The target is phosphoglycerate mutase from Actinomycetaceae: MTEPATSSPATVTAPASDTNFAVETHDDGANRIVFVRHGQTDYNVERRFQGVIDRPLNTCGRKQAERAGEVLAKRVLSRSAQVGVSVASQTSNKVVIVCSPLSRASETAELMAGVFRAQGGDVEGPIVDERLIERNYGLFEGLTLPEAREKYPDLVDAWRQTGESGEASIEPSDVVGARVRDATFEAARQAPSDATVIVVAHGAAILRGLITCMGLNPLEFDAMRGLDNCHWSELVRVGGGGSGASGAPSFRLAAHNIGYREDVLGA

The starting binder is a nanobody: QLQLVESGGGLVQAGGSLRLSCTASGSVSYMGWFRQGPGKEREFVAYIFVRTGSTYYADSVKGRFTISRDNAKNTLYLQMNSLKSEDTAVYYCAAIGSSGSEGFVWGKGTRVTVSS

A model of the two together, with the target as the first chain:
Amino acid sequence: MTEPATSSPATVTAPASDTNFAVETHDDGANRIVFVRHGQTDYNVERRFQGVIDRPLNTCGRKQAERAGEVLAKRVLSRSAQVGVSVASQTSNKVVIVCSPLSRASETAELMAGVFRAQGGDVEGPIVDERLIERNYGLFEGLTLPEAREKYPDLVDAWRQTGESGEASIEPSDVVGARVRDATFEAARQAPSDATVIVVAHGAAILRGLITCMGLNPLEFDAMRGLDNCHWSELVRVGGGGSGASGAPSFRLAAHNIGYREDVLGA
Amino acid sequence: QLQLVESGGGLVQAGGSLRLSCTASGSVSYMGWFRQGPGKEREFVAYIFVRTGSTYYADSVKGRFTISRDNAKNTLYLQMNSLKSEDTAVYYCAAIGSSGSEGFVWGKGTRVTVSS
Repeated sequence: MTEPATSSPATVTAPASDTNFAVETHDDGANRIVFVRHGQTDYNVERRFQGVIDRPLNTCGRKQAERAGEVLAKRVLSRSAQVGVSVASQTSNKVVIVCSPLSRASETAELMAGVFRAQGGDVEGPIVDERLIERNYGLFEGLTLPEAREKYPDLVDAWRQTGESGEASIEPSDVVGARVRDATFEAARQAPSDATVIVVAHGAAILRGLITCMGLNPLEFDAMRGLDNCHWSELVRVGGGGSGASGAPSFRLAAHNIGYREDVLGA
Repeated sequence: QLQLVESGGGLVQAGGSLRLSCTASGSVSYMGWFRQGPGKEREFVAYIFVRTGSTYYADSVKGRFTISRDNAKNTLYLQMNSLKSEDTAVYYCAAIGSSGSEGFVWGKGTRVTVSS
């Protein structure tokens, strides 16, 4: 009596070779990246386009940053970092914070750094990286959607169809994604392998950055919503320190748009 | 007030080269070039971040155009090689000031015409 044939070969992940890895690599850098959107501003409340225009956190935004810091610290400090890494990886209190130069993001980062340190985090930064600045919204900067529609009806129509508008001087989504990825991967490469890299930036910048870090094209991929204020998303490195097809590290989305409030629907 | 002064536009044959310049009157965090061709939308060309020196290009100009900056002169350059007729446009310098954020400050533009 014959047994049924095995339906398909199992996918086997080969263990990393100590010899190859030790000879040709330096520090691979951090295996965990957390993107945090800045806290609330008055422009967020008013629903105004807020790109490179520099507006401060409001009182709610500062509270959000402190609360997000408290929750995120429990999540990242002294946690086991087992996803996508060797068994030798250790729980660590090391955190590297990089942020946008805009005050709403840098103040969020400073508030979170304070909370992480108070909870025993070994925090480097915040380090400002100008490439983490928000998407430039060009002619729409400072306008509400109704105001933009009144002033530039044809540009708004074009914008709503694709999310892109060269005539409105809006920064292309793929350029935004590339610069956020570059800043993020550089920070990860320079960080200790047991550190968590925290990137504090903006809604459009983070969304395009996440898409691009995953090897997708933000001009084509539109299946992901952006973050709420002081929500976060997580990337984890997969595989050994080897290069992918493009020579870039491989990261997988492990969590998206996580918040500190249990009663927020759709958060 | 941050002001931008462009120069270097002109007429050139296809396959030729031009270098555009833009001098800023004050401190900037990043600068770049946009262009608007006949009957086309204004489109991004390239920009450079002042502190890191990182550069980014539109796909249509990668490998042909090089953006650079002379920090001592506060001057932005765009070296345009292997020019094509579709590069014909008014080229605008744009910058973000280092202090305060009012959006982009724009130059008046300089015309580049590429004859086939």

Residues are numbered sequentially along each chain, not by an antibody scheme. All structures and binding outcomes here are computed rather than measured.

The site spans helices and loops. Binder residues Y47, F49 and Y56 meet a charged surface that includes target E130, R131, E171, R179 and D182. Binder F44 rests on target P172 and V175, while binder I96 and F104 reach target loop residues V52 and N136. Each trial makes replacements in the working design, the best binder so far.

Problem: Is the predicted effect on affinity of F to T at position 49, with S to A at position 54, positive, negative or null?

Solution: Strongly negative. Binder F49 lies against target E130, R131 and R179, and binder S54 hydrogen-bonds to that same R131. The variant has no reliable pose. Losing the ring, the hydroxyl or both may be responsible.

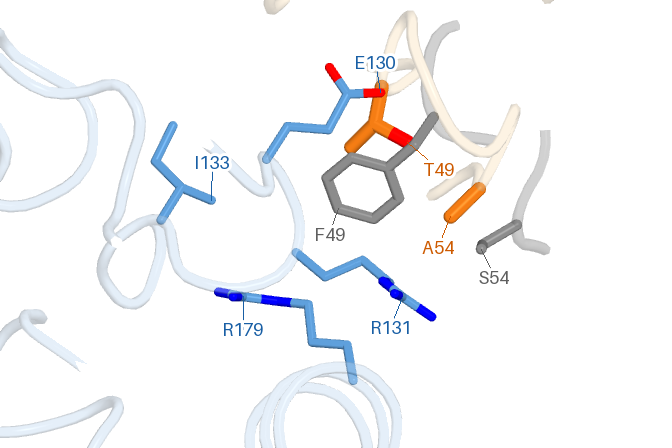
F to T at position 49 and S to A at position 54 near target E130, R131 and R179, with old side chains gray, new ones orange and target residues blue. Throughout, dashed lines are the polar contacts of just the one model drawn; the text goes by what most predictions agree on, which may be fewer bonds.

Problem: Up, down or flat: predicted binding after T to D at position 52 and F to L at position 104?

Solution: Down. Binder T52 only grazes target D129 and E130, and aspartate puts a negative charge beside both, suggesting repulsion. Binder L104 keeps phenylalanine's contact with target N136.

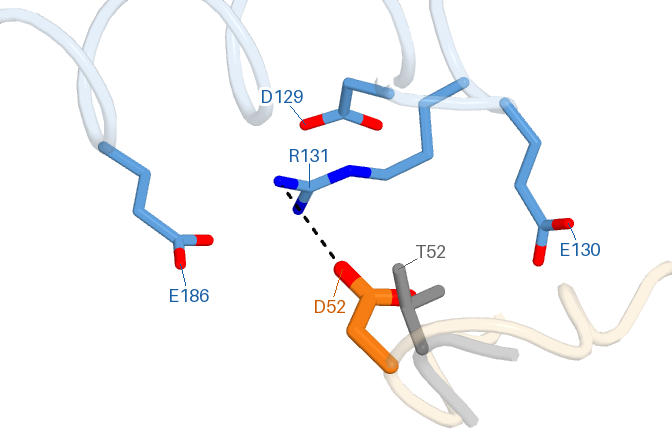
T to D at position 52 beside target D129 and E130.

Problem: Should I prioritize R to K at position 51 with T to S at position 52?

Solution: Yes, predicted binding rises, and both join the working design. Binder K51 keeps the backbone hydrogen bond to target E130 and adds packing against it. Binder S52 settles against target R131, which threonine only brushed. The smaller side chains may allow a closer fit.

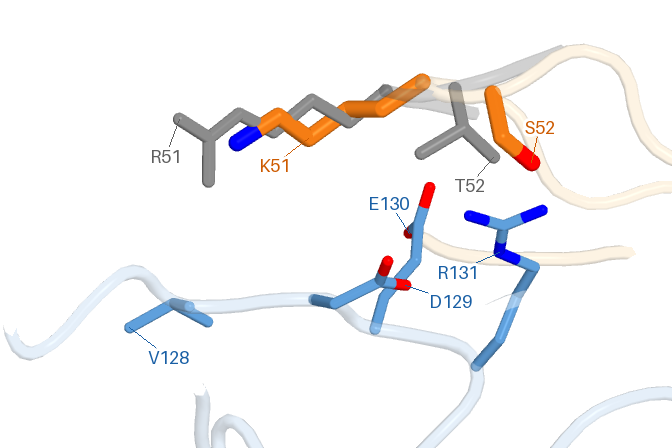
R to K at position 51 and T to S at position 52 near target E130 and R131.

Problem: Could you say whether Y to F at position 30, with S to R at position 52, is favourable for binding?

Solution: It is predicted to be about neutral, so the working design stays. Either ring at position 30 contacts target I133. Binder R52 forms salt bridges with target D129 and E186 but sits near the target's positive R131, and binder W106 loses contact with target S169. Gains and costs may cancel.

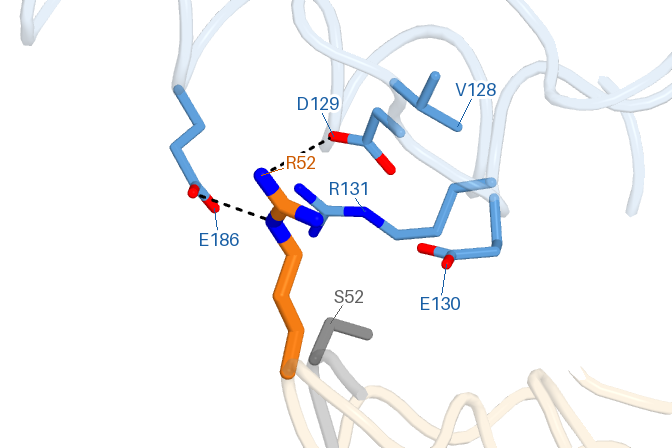
S to R at position 52 among target D129, R131 and E186.

Problem: How does a variant with F to Y at position 49 and S to E at position 54 compare with the working design?

Solution: Its predicted affinity falls far short, and it cannot be placed with confidence. Both original residues contact target R131, so the larger replacements may disturb a close fit there, despite glutamate's complementary charge.

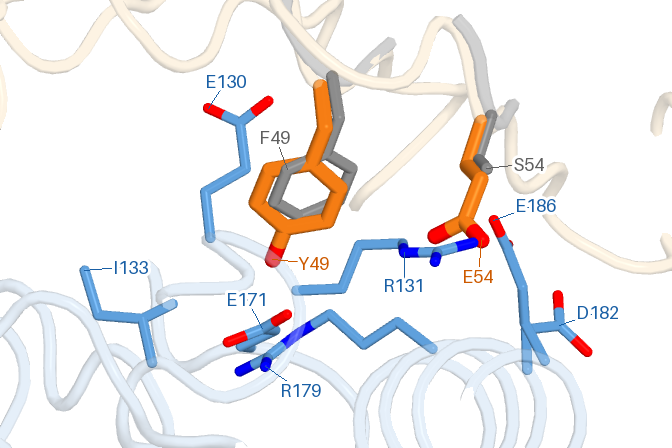
F to Y at position 49 and S to E at position 54, laid onto the earlier pose near target R131 and R179.

Problem: How is the favourability of binding affected by G to L at position 100 and F to I at position 104?

Solution: It is predicted to go up, and both are carried forward. Binder G100 hardly reaches the target, whereas leucine nestles against target P101 and L102. Binder I104 touches target N136 more lightly than phenylalanine does, so the new hydrophobic packing is the likelier explanation.

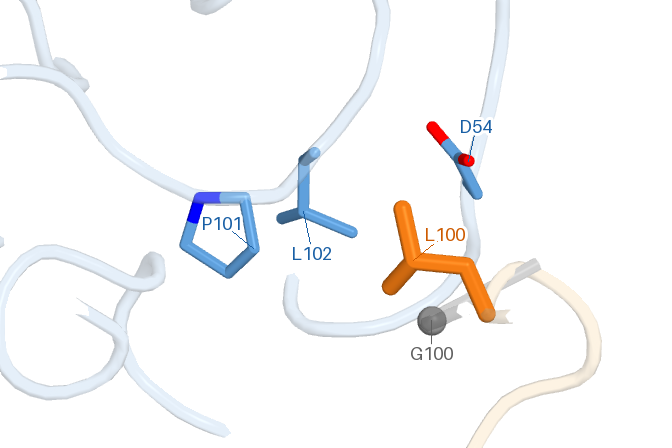
G to L at position 100 near target P101 and L102, with the old binder laid onto the new pose.

Problem: Is the predicted effect on affinity of S to I at position 29, with S to K at position 101, positive, negative or null?

Solution: Strongly positive, and both enter the working design. Binder I29 packs against target E130, which serine only skims, and binder L100 gains contact with target D54. Position 101 has no lasting target contact before or after. Better packing may explain the gain, though lysine could contribute through its charge.

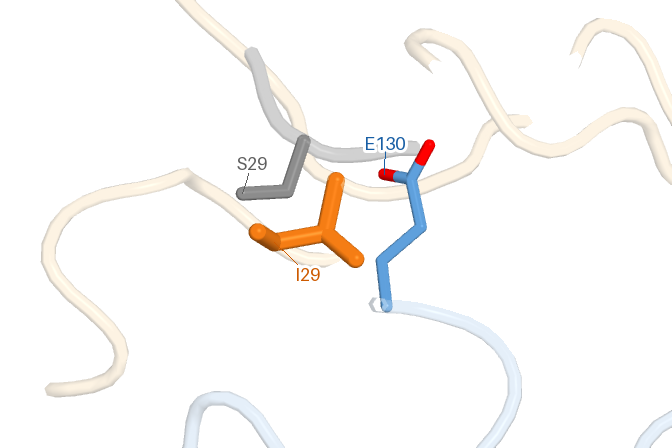
S to I at position 29 beside target E130.

Problem: Up, down or flat: predicted binding after I to V at position 29 and G to Y at position 103?

Solution: Roughly flat, so neither is kept. Valine retains contact with target E130. Unlike glycine, binder Y103 reaches target G138, L139 and E141, and both its backbone and binder Y30 gain hydrogen bonds to target N136. However, binder I96 and L100 lose their packing against target V52 and D54, respectively, perhaps offsetting this.

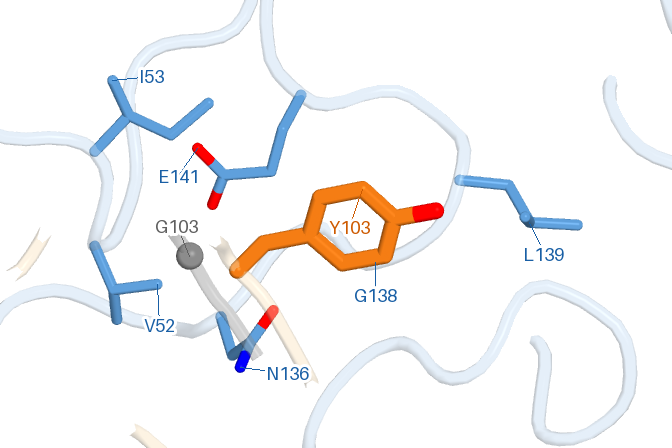
G to Y at position 103 near target N136, G138, L139 and E141.

Problem: Should I prioritize Y to R at position 30 with G to Q at position 103?

Solution: No, predicted binding falls sharply. Both original residues touch the target lightly. Binder R30 forms a salt bridge with target D174, while binder Q103 finds no steady partner. The pose shifts, binder Y47 loses its hydrogen bonds to target E171 and R179, and binder F34 leaves target S169. The salt bridge apparently cannot repay these losses.

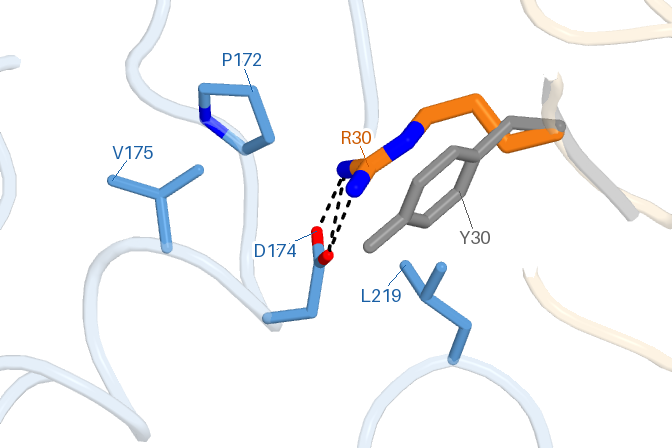
Y to R at position 30 near target D174, with the old binder laid onto the new pose.

Problem: Could you say whether F to H at position 49, with I to L at position 96, is favourable for binding?

Solution: It is predicted to be unfavourable. Histidine keeps phenylalanine's contacts with target E130 and R131 but not R179, while leucine, like isoleucine, meets target V52. The smaller, more polar ring is the more visible suspect.

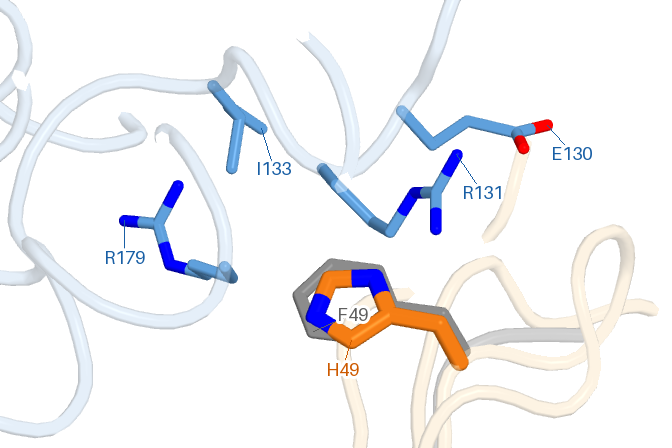
F to H at position 49 near target E130, R131 and R179.

Problem: How does a variant with F to N at position 49 and I to F at position 96 compare with the working design?

Solution: Its predicted affinity is far lower, and no dependable pose emerges. Asparagine removes the ring that covers target E130, R131 and R179, and phenylalanine adds bulk beside target V52. Either could spoil the fit.

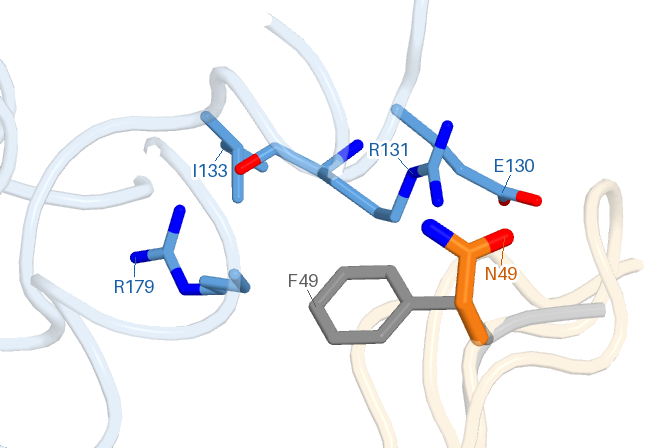
F to N at position 49, laid onto the earlier pose near target E130, R131 and R179.

Problem: How is the favourability of binding affected by I to V at position 29 and L to I at position 100?

Solution: It is predicted to drop steeply. Binder L100 packs against target D54, P101 and L102 and shares a backbone hydrogen bond with that aspartate. Isoleucine keeps only the contact with target L102. Valine still meets target E130 and appears in an earlier neutral pair, so isoleucine's branching near the backbone at position 100 is the likelier cause.

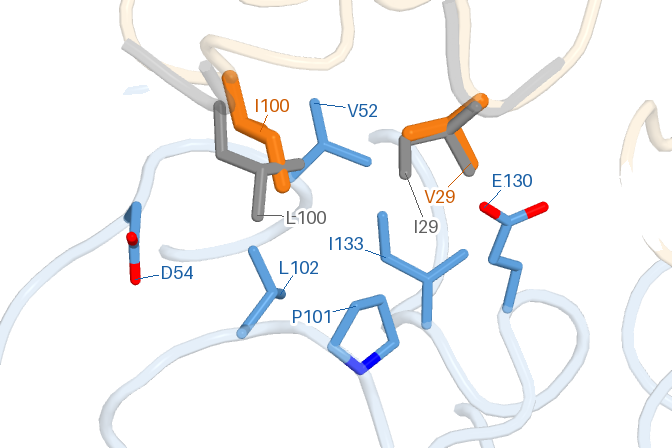
L to I at position 100 and I to V at position 29, with target D54, P101, L102 and E130.

Problem: Is the predicted effect on affinity of Y to R at position 47, with F to M at position 49, positive, negative or null?

Solution: Strongly negative, with no trustworthy pose. Binder Y47 hydrogen-bonds to target E171 and R179, and binder F49 packs nearby. The variant removes both rings and may bring a repelling positive charge toward target R179.

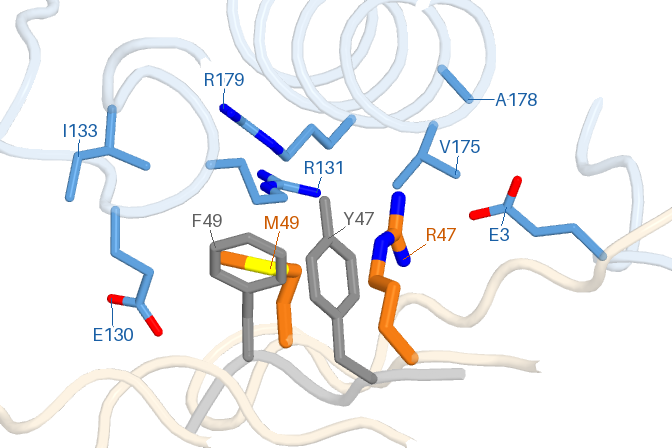
Y to R at position 47 and F to M at position 49 near target R131, V175 and R179.

Problem: Up, down or flat: predicted binding after I to T at position 29 and F to M at position 49?

Solution: Far down. Threonine gives up most of isoleucine's contact with target E130, and methionine lacks phenylalanine's contact with target R179. Binder Y56 also stops packing against target D182. Binder Y30 gains a hydrogen bond to target N136 and binder Y47 gains packing against target R179, apparently too little to compensate.

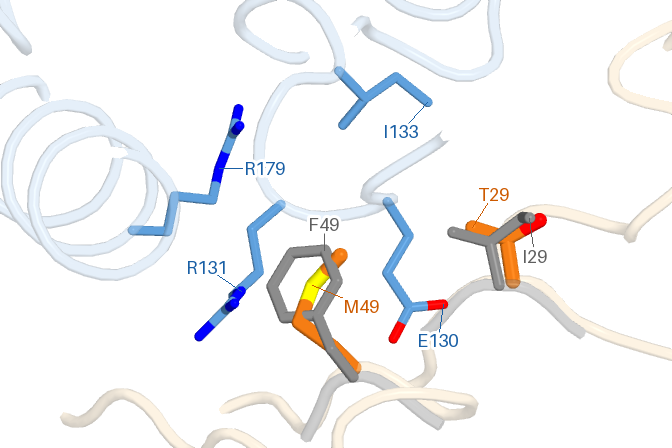
I to T at position 29 and F to M at position 49 near target E130, R131 and R179.

Problem: Should I prioritize K to Y at position 51 with L to N at position 100?

Solution: No, predicted binding falls greatly. Tyrosine makes a backbone hydrogen bond to target E130 but lacks lysine's packing there. Asparagine trades leucine's contacts with target D54, P101 and L102 for a hydrogen bond to the backbone of target V52. Lost packing at either position may be to blame.

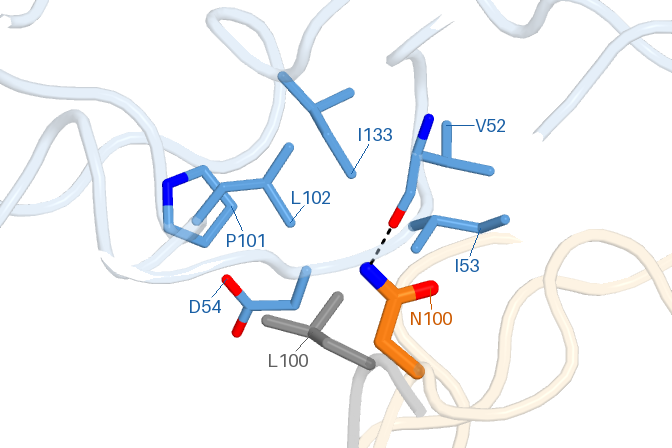
L to N at position 100 near target V52, D54, P101 and L102.

Problem: Could you say whether F to Y at position 49, with I to Y at position 104, is favourable for binding?

Solution: It is predicted to be unfavourable. Binder Y49 keeps phenylalanine's contacts and adds a hydrogen bond to target R179, while binder Y104 keeps target N136 and adds target S169. Binder L100 loses its packing against target D54, but the contacts otherwise do not explain the decline.

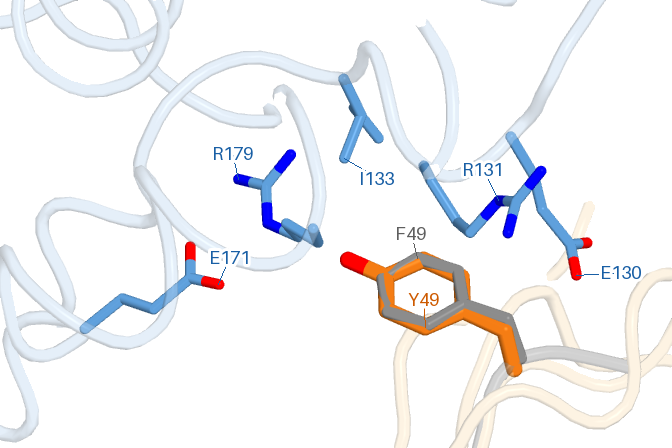
F to Y at position 49 near target E130, R131 and R179.

The best design overall comes from the seventh trial, carries I29, K51, S52, L100, K101 and I104, and is predicted to bind far better than the start: QLQLVESGGGLVQAGGSLRLSCTASGSVIYMGWFRQGPGKEREFVAYIFVKSGSTYYADSVKGRFTISRDNAKNTLYLQMNSLKSEDTAVYYCAAIGSSLKEGIVWGKGTRVTVSS

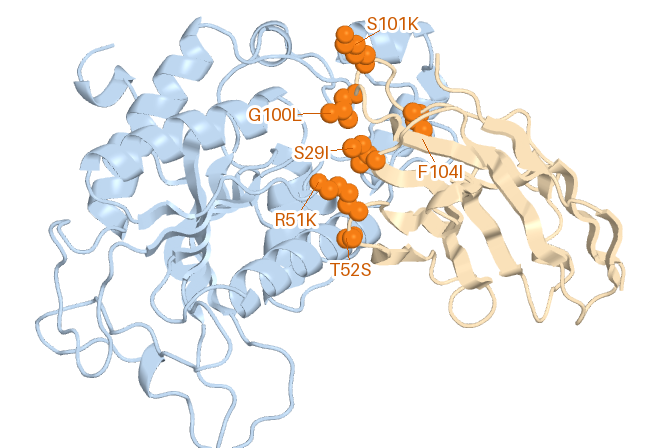
The final complex, with the target pale blue, the binder pale orange and side chains that differ from the start as orange spheres.

The predictions favour an aromatic core on the binder: F49 across target E130, R131 and R179, Y47 hydrogen-bonded to target E171 and R179, and Y56 against target D182. Around it, they favour binder I29 and K51 packed against target E130, and small serines at binder positions 52 and 54 beside target R131. In the loops, they favour binder L100 against target D54, P101 and L102, with binder I96 and I104 meeting target V52 and N136.

Because the replacements come in pairs, each preference is an inference. With that caution, the predictions argue against replacing binder F49, placing an acid at position 52, using isoleucine or asparagine at position 100, or adding a salt bridge at the expense of established contacts.